Scientist: What surface does this minibinder cover on the SCP2 domain-containing protein from Akanthomyces muscarius?

Colleague: A methionine-rich patch of helix and loop near the C-terminus, with lysines at its edges. The binder lays its second and third helices across it. Structures and outcomes here all come from a computer model, with nothing measured in a lab.

Scientist: The target sequence is MSSQNTDQADSSQALKCVESRLANEEDRTALISRINAVIAFNIGSESWSVDLKQTGTISKPASESRDMTITVSDEDFMKIHNKKLNAQMAGMQGKLKFDPKDMGLLHKVAYLW

The starting binder is MTFDELQAKTLTILSKLAKEDLTDEEAEIVANMKRVVRKVETYDYLKLAYDYVVEYAAEVKARIAADN

Here is the predicted structure of the unmutated complex.
């Protein structure tokens, strides 16, 4: 049996989208400049972080040195990515979980999508 | 307008919206918006929350009007 079903679990499309943004040097540099933070993501059963403060790299498992944690389903992440839902509105609606004290940083994280 | 006045205005919008004929999803969203509005700590963050509350209220009212 080949392992053709490994992608059928819909393993984090969010992670793949963020990896794609970081693969482009201009995007990576701009994201670091605009966000200037380490963002941890809990998406489904996955946890990872993106360093948009210095390195522009993903940490799996998530870095303990994080500036905020966002919990969101992969489905809702992809709605935000596809412009079907605004990230700040998702946070207001409770579809994207965050500490409300981090609302300003959540506003900046919008550049990631 | 002061922080307290804007916060009260925003929560009033949500309370009035909660009295409409909301779907279960809409009611859950209104409840979460109240939670966020109560927890934001600066005027700038409150103003962002207010703007999203106004936008959502308009969306819900348009859905209710279309249903009637």
């Amino acid at each position: 049996m080949s392992s053709q079903n490994t992608d059928q679990a819909d393993s984090s499309q969010a992670l793949k989208c963020v990896e794609s943004r970081l693969a482009n040097e201009e995007d990576r540099t701009a994201l670091i400049s605009r966000i200037n933070a380490v963002i941890a993501f809990n998406i489904g059963s996955e946890s990872w972080s993106v360093d948009l403060k210095q390195t522009g790299t993903i940490s799996k498992p998530a870095s303990e040195s994080r500036d905020m944690t966002i919990t969101v389903s992969d489905e809702d992440f992809m709605k935000i990515h596809n412009k079907k839902l605004n990230a700040q509105m998702a946070g207001m609606q409770g579809k994207l979980k965050f500490d409300p004290k981090d609302m300003g940083l959540l506003h900046k994280v919008a550049y990631l999508w | 307008m002061t922080f307290d006045e804007l916060q009260a205005k925003t929560l009033t919008i949500l309370s009035k919206l909660a009295k409409e004929d909301l779907t279960d999803e809409e009611a859950e969203i209104v409840a979460n918006m109240k939670r966020v509005v109560r927890k934001v700590e600066t005027y700038d963050y409150l103003k962002l929350a207010y703007d999203y509350v106004v936008e959502y209220a308009a969306e819900v009212k348009a859905r209710i009007a279309a249903d009637n």

Each variant is compared with the reference, the best binder so far. What about leucine 48 to proline with alanine 49 to isoleucine? In the binder's third helix, Leu48 rests on the target's His107 and Ala49 on its Met92.

Colleague: That variant is predicted to bind far more weakly, with no reliable placement on the target. Proline probably disrupts the helix, and isoleucine may crowd Met92, but the effects can't be separated.

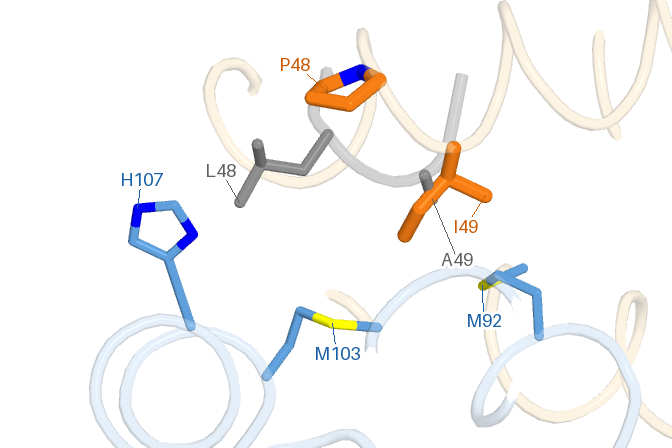
Leucine 48 to proline and alanine 49 to isoleucine beside target Met92, Met103 and His107, with old side chains gray, new ones orange and target residues blue. In every panel, a dashed line is a polar contact in that particular model; the discussion ignores those that don't recur across predictions.

Scientist: In the second helix, glutamate 25 to glycine and valine 36 to glutamine? Glu25 forms a salt bridge with the target's Lys95, and Val36 touches its Met92.

Colleague: Much weaker binding is predicted, again without a dependable pose. Losing the charge pair could matter, as could putting a polar amide against methionine.

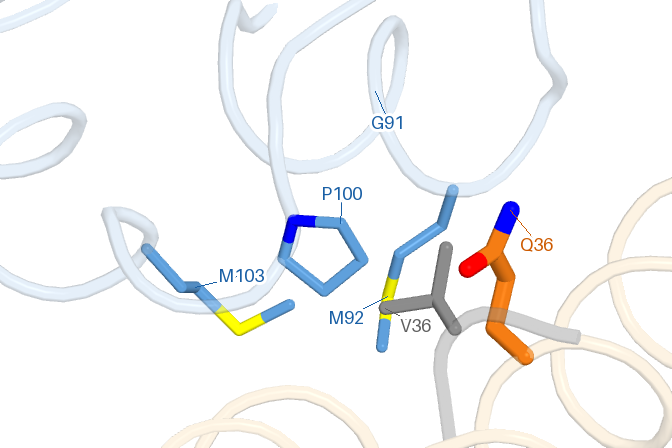
Valine 36 to glutamine, with target Gly91, Met92, Pro100 and Met103.

Scientist: Tyrosine 52 to aspartate with alanine 57 to lysine? Tyr52, in the third helix, hydrogen-bonds to the target's Asn86 and lies over Gln88, Met89 and Met92. Ala57 makes no lasting contact.

Colleague: Predicted binding is about the same. Asp52 keeps that packing and hydrogen-bonds to Gln88 instead, while Lys57 stays clear. The aromatic ring seems dispensable.

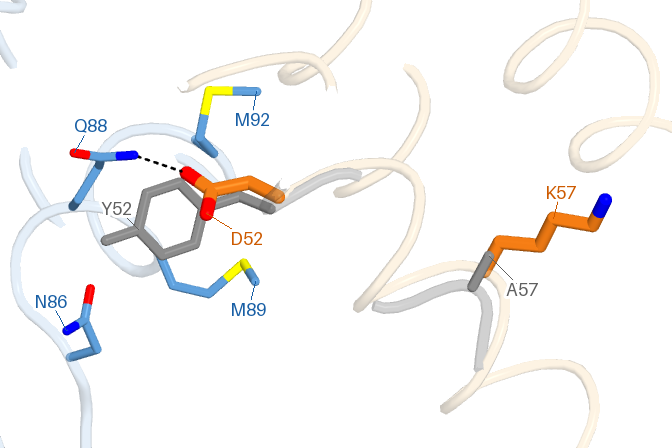
Tyrosine 52 to aspartate and alanine 57 to lysine, with target Asn86, Gln88, Met89 and Met92.

Scientist: Valine 36 to tyrosine, at the Met92 contact, plus glutamate 41 to arginine? Glu41, in the binder's loop, forms a salt bridge with the target's Lys101.

Colleague: This one is expected to bind far more weakly. Tyr36 adds the target's Phe98, Met103 and a hydrogen bond to Gln88, but Arg41 loses its partner, and the binder's Glu25 and Glu55 lose theirs. The ring may force a shift, and arginine may repel Lys101.

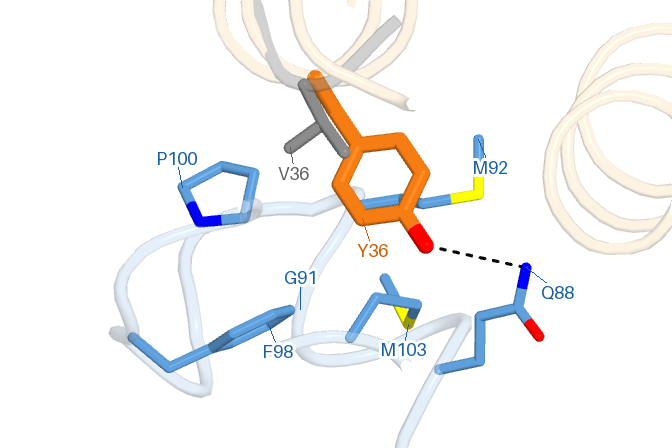
Valine 36 to tyrosine, with target Gln88, Gly91, Met92, Phe98, Pro100 and Met103.

Scientist: Methionine 33 to arginine with glutamate 41 to asparagine? Met33, in the second helix, meets the target's Met92 through packing and a backbone hydrogen bond, and Glu41 pairs with Lys101.

Colleague: The model has it binding much more weakly and finds no convincing pose. A charge may suit that greasy contact poorly, though the salt bridge is removed too.

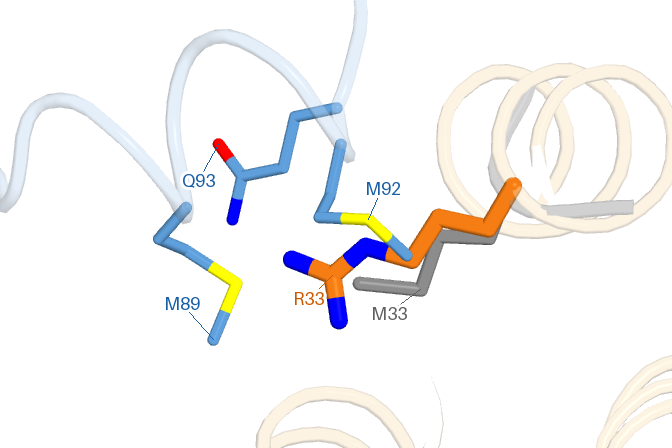
Methionine 33 to arginine, laid onto the earlier design's pose, with target Met89, Met92 and Gln93.

Scientist: Lysine 39 to glycine and tyrosine 52 to leucine? Lys39 leans on the target's Pro100, and Tyr52 covers Gln88, Met89 and Met92 while bonding to Asn86.

Colleague: The pair is predicted to bind more tightly and becomes the reference. Leu52 keeps the packing without the hydrogen bond, and Gly39 only grazes Pro100 and Lys101. Leucine may fit the methionines better, or removing a positive charge near Lys101 may help.

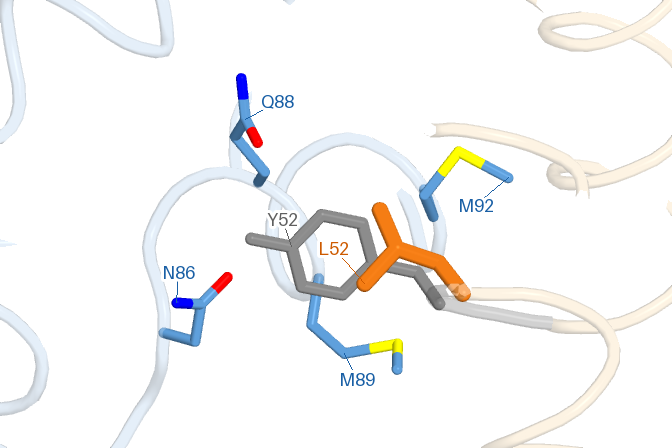
Tyrosine 52 to leucine, with target Asn86, Gln88, Met89 and Met92.

Scientist: Glutamate 25 to glutamine with methionine 33 to isoleucine? Glu25 now just brushes the target's Lys95, and Met33 still lies against Met92.

Colleague: Predicted binding is far weaker, and the pose becomes uncertain. With Glu25 so lightly engaged, I suspect the branched isoleucine, which can't flex like methionine, but neither swap appears alone.

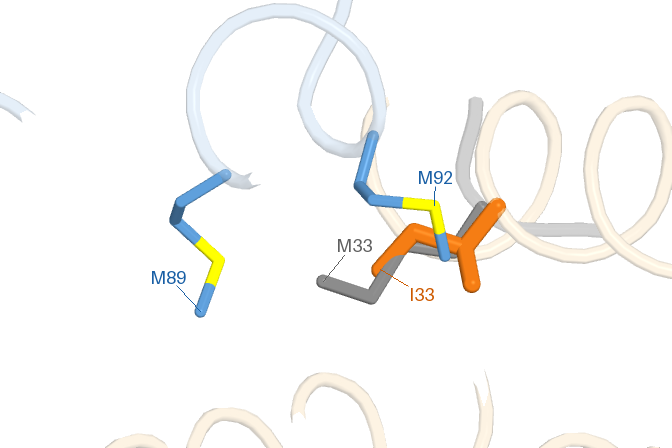
Methionine 33 to isoleucine, with target Met89 and Met92.

Scientist: Lysine 9 to leucine and tyrosine 45 to asparagine? Lys9, in the first helix, is off the interface. Tyr45, in the third, lies on the target's Met103 and Gly104.

Colleague: Tighter binding is predicted, so both swaps join the reference. Asn45 keeps Met103 and hydrogen-bonds to the backbone of Gly104, and the binder's Tyr56 regains contact with Met89. A short amide plausibly suits that exposed backbone, though Leu9, still clear of the target, could help indirectly.

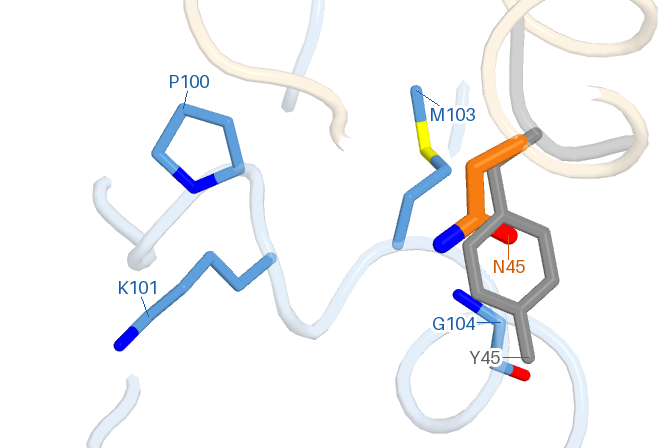
Tyrosine 45 to asparagine, with target Pro100, Lys101, Met103 and Gly104.

Scientist: Then asparagine 45 to valine, at that backbone bond, with leucine 52 to methionine, over the target's Gln88, Met89 and Met92?

Colleague: It is predicted to bind more weakly. Met52 keeps the same partners and Val45 still touches Met103, but nearby packing rearranges. Valine's side chain can't hydrogen-bond to Gly104, which may explain the loss.

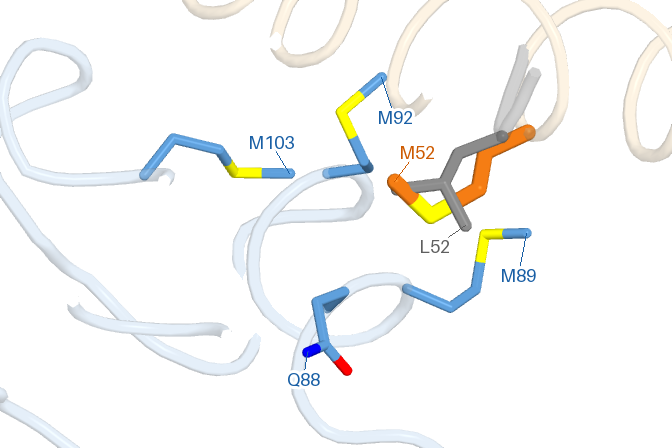
Leucine 52 to methionine, with target Gln88, Met89, Met92 and Met103.

Scientist: Valine 40 to isoleucine and glutamate 55 to glutamine? Val40, in the loop, touches the target's Pro100, and Glu55, in the third helix, touches Met89.

Colleague: The prediction is essentially unchanged, so the reference stays. Both keep their partners, suggesting room for a little more bulk at 40 and no need for charge at 55.

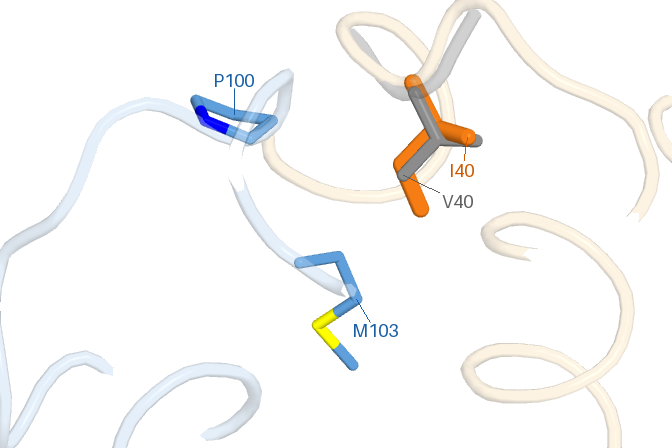
Valine 40 to isoleucine, with target Pro100 and Met103.

Scientist: Asparagine 32 to glycine with valine 36 to leucine? In the second helix, Asn32 hydrogen-bonds to the target backbone at Gly91 and Met92 and lies along Gln93 and Gly94. Val36 touches Met92.

Colleague: Binding is modelled as far weaker. Gly32 makes no lasting contact, while Leu36 extends to Phe98 and Met103, and the binder's Val40 leaves Pro100. Lost hydrogen bonds and crowding are both plausible causes.

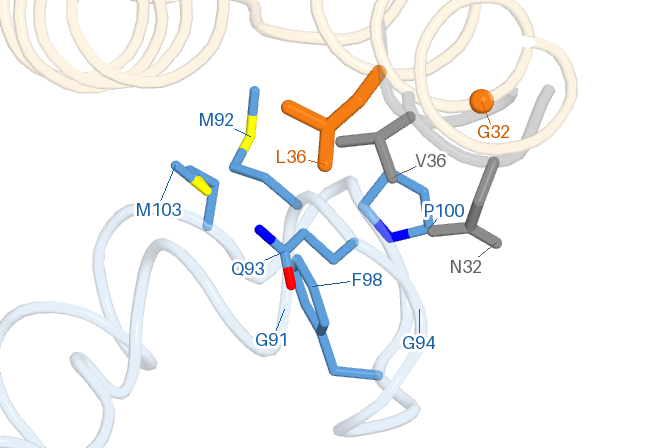
Asparagine 32 to glycine and valine 36 to leucine, with target Gly91 through Gly94, Phe98, Pro100 and Met103.

Scientist: Glycine 39 to phenylalanine and leucine 52 to lysine? Gly39 hardly reaches the target's Pro100 and Lys101, and Leu52 covers Gln88, Met89 and Met92.

Colleague: It should bind about as tightly as the reference, according to the model. Phe39 settles on Pro100, and Lys52 keeps leucine's partners, probably through its hydrocarbon stem. Both sites look tolerant, unless the effects cancel.

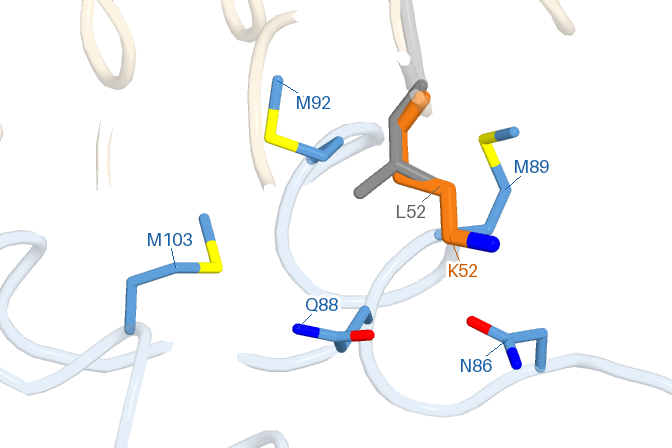
Leucine 52 to lysine, with target Asn86, Gln88, Met89, Met92 and Met103.

Scientist: Methionine 33 to lysine with asparagine 45 to serine? Met33 touches the target's Met92, and Asn45 holds Met103 and the Gly104 backbone.

Colleague: This variant is predicted to bind much more weakly and has no trustworthy pose. That echoes the other Met33 swaps, although serine may also be too short to reach Gly104.

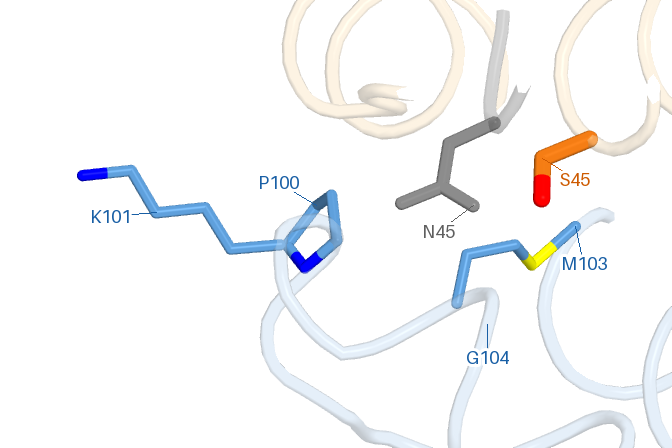
Asparagine 45 to serine, with target Pro100, Lys101, Met103 and Gly104.

Scientist: Lysine 47 to glutamine with glutamate 55 to glutamine? Lys47, in the third helix, has no steady partner, and Glu55 touches the target's Met89.

Colleague: Predicted binding hardly moves. Gln47 stays off the target and Gln55 stays on Met89, so neither charge appears necessary.

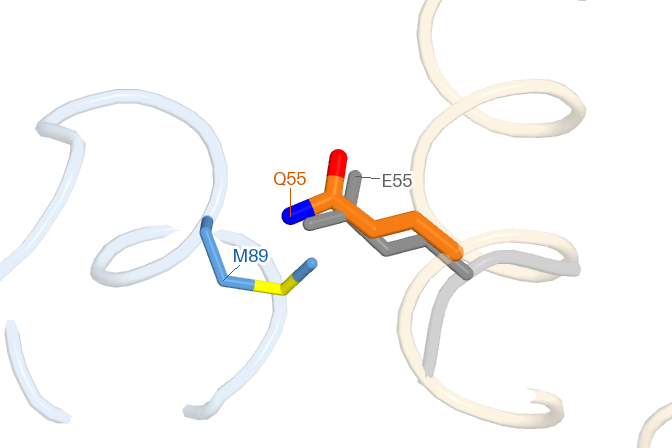
Glutamate 55 to glutamine, with target Met89.

Scientist: Asparagine 32 to isoleucine and leucine 52 to isoleucine? Asn32 bonds to the target's Gly91 and Met92 backbone, and Leu52 covers Gln88, Met89 and Met92.

Colleague: The prediction is for far weaker binding. Ile32 still touches Gln93 and Gly94 but makes no hydrogen bonds. Ile52 keeps its partners, though the binder's Glu55 leaves Met89. Since position 52 accepts quite different residues, the missing amide is the likelier cause.

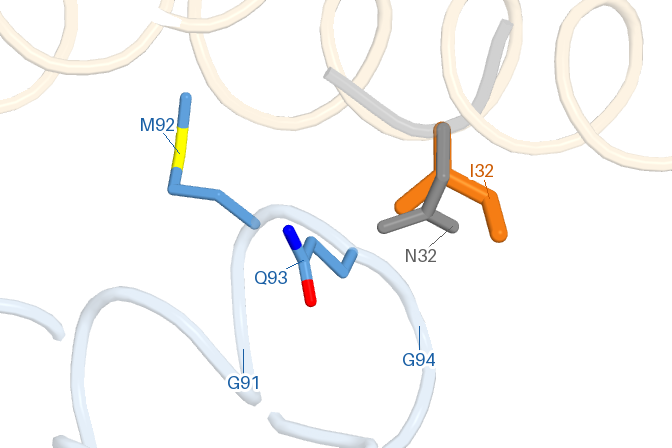
Asparagine 32 to isoleucine, with target Gly91, Met92, Gln93 and Gly94.

Scientist: Isoleucine 29 to methionine with leucine 48 to valine? Ile29, in the second helix, rests on the target's Gln93, and Leu48 now rests on Met103.

Colleague: Together they are predicted to bind far more weakly. Yet Met29 keeps Gln93 and adds Lys95, and Val48 still touches Met103. The contacts don't explain this drop.

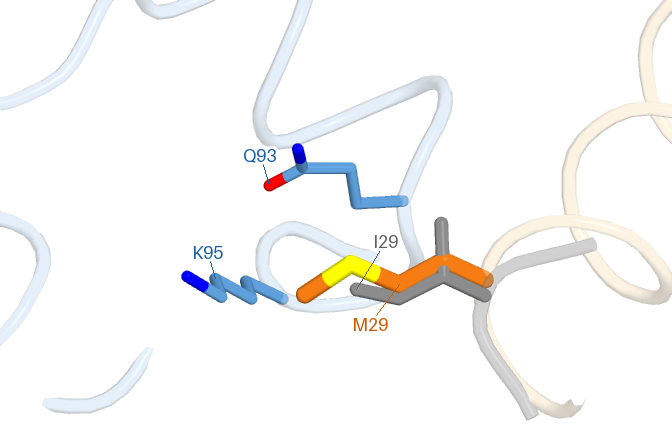
Isoleucine 29 to methionine, with target Gln93 and Lys95.

Scientist: At those same Gln93 and Met103 contacts, isoleucine 29 to tyrosine and leucine 48 to isoleucine?

Colleague: Predicted binding is on a par with the reference. Tyr29 keeps Gln93 and also packs against and hydrogen-bonds to Lys95, while Ile48 stays on Met103. The binder's Asn32 trades its backbone bond from Met92 to Gln93. Perhaps isoleucine preserves bulk that valine lacks at 48.

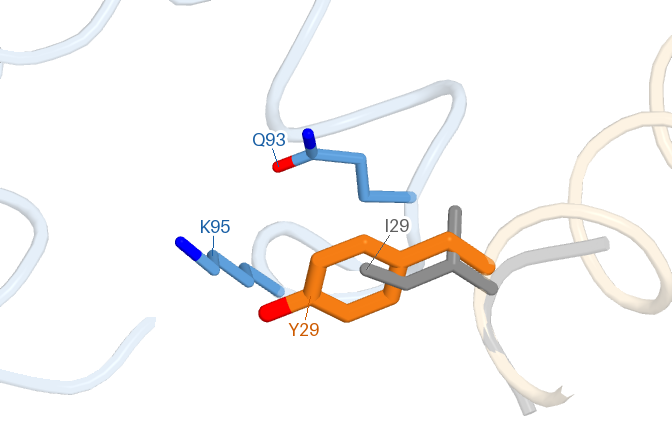
Isoleucine 29 to tyrosine, with target Gln93 and Lys95.

Scientist: Glutamate 55 to isoleucine and tyrosine 56 to phenylalanine? Both old side chains touch the target's Met89.

Colleague: The model predicts no real change. Ile55 stays on Met89, while Phe56 only skims it. Extra hydrophobicity seems to gain little at this edge.

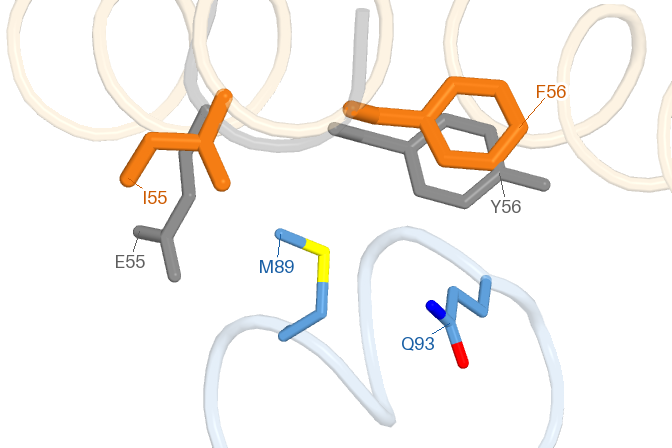
Glutamate 55 to isoleucine and tyrosine 56 to phenylalanine, with target Met89 and Gln93.

Scientist: Which design is best overall?

Colleague: The one carrying lysine 9 to leucine, lysine 39 to glycine, tyrosine 45 to asparagine and tyrosine 52 to leucine. It is predicted to bind far more tightly than the start, with a confidently modelled interface. Its sequence is MTFDELQALTLTILSKLAKEDLTDEEAEIVANMKRVVRGVETYDNLKLAYDLVVEYAAEVKARIAADN

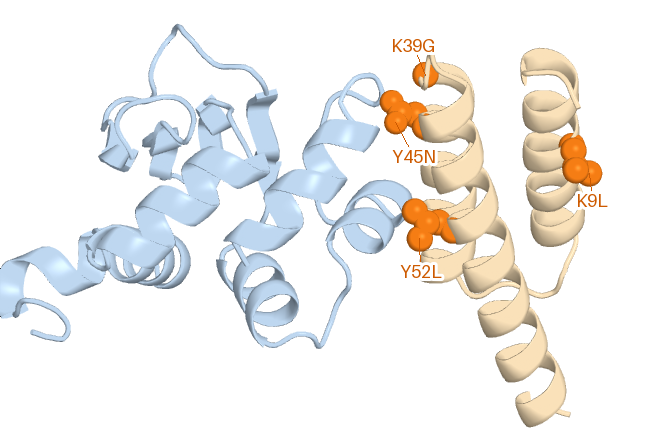
The whole final complex, with the target pale blue, the binder pale orange and side chains that differ from the start as orange spheres.

Scientist: So what does this target want from a binder?

Colleague: The predictions favor a close hydrophobic fit around the target's Met92, made by the binder's Met33, Val36, Ala49 and Leu52, with a leucine-sized residue at 48 against Met103. They also favor amides that reach the target's backbone: Asn32 at Gly91 and Met92, and Asn45 at Gly104. Binder positions 39, 40, 52, 55 and 56 allow some variety.

Because swaps come in pairs, individual blame is uncertain. Still, the predictions argue for keeping Glu25 and Glu41 near the target's lysines, and against replacing Met33, enlarging Val36, putting proline in the third helix or giving up either asparagine's hydrogen bonds.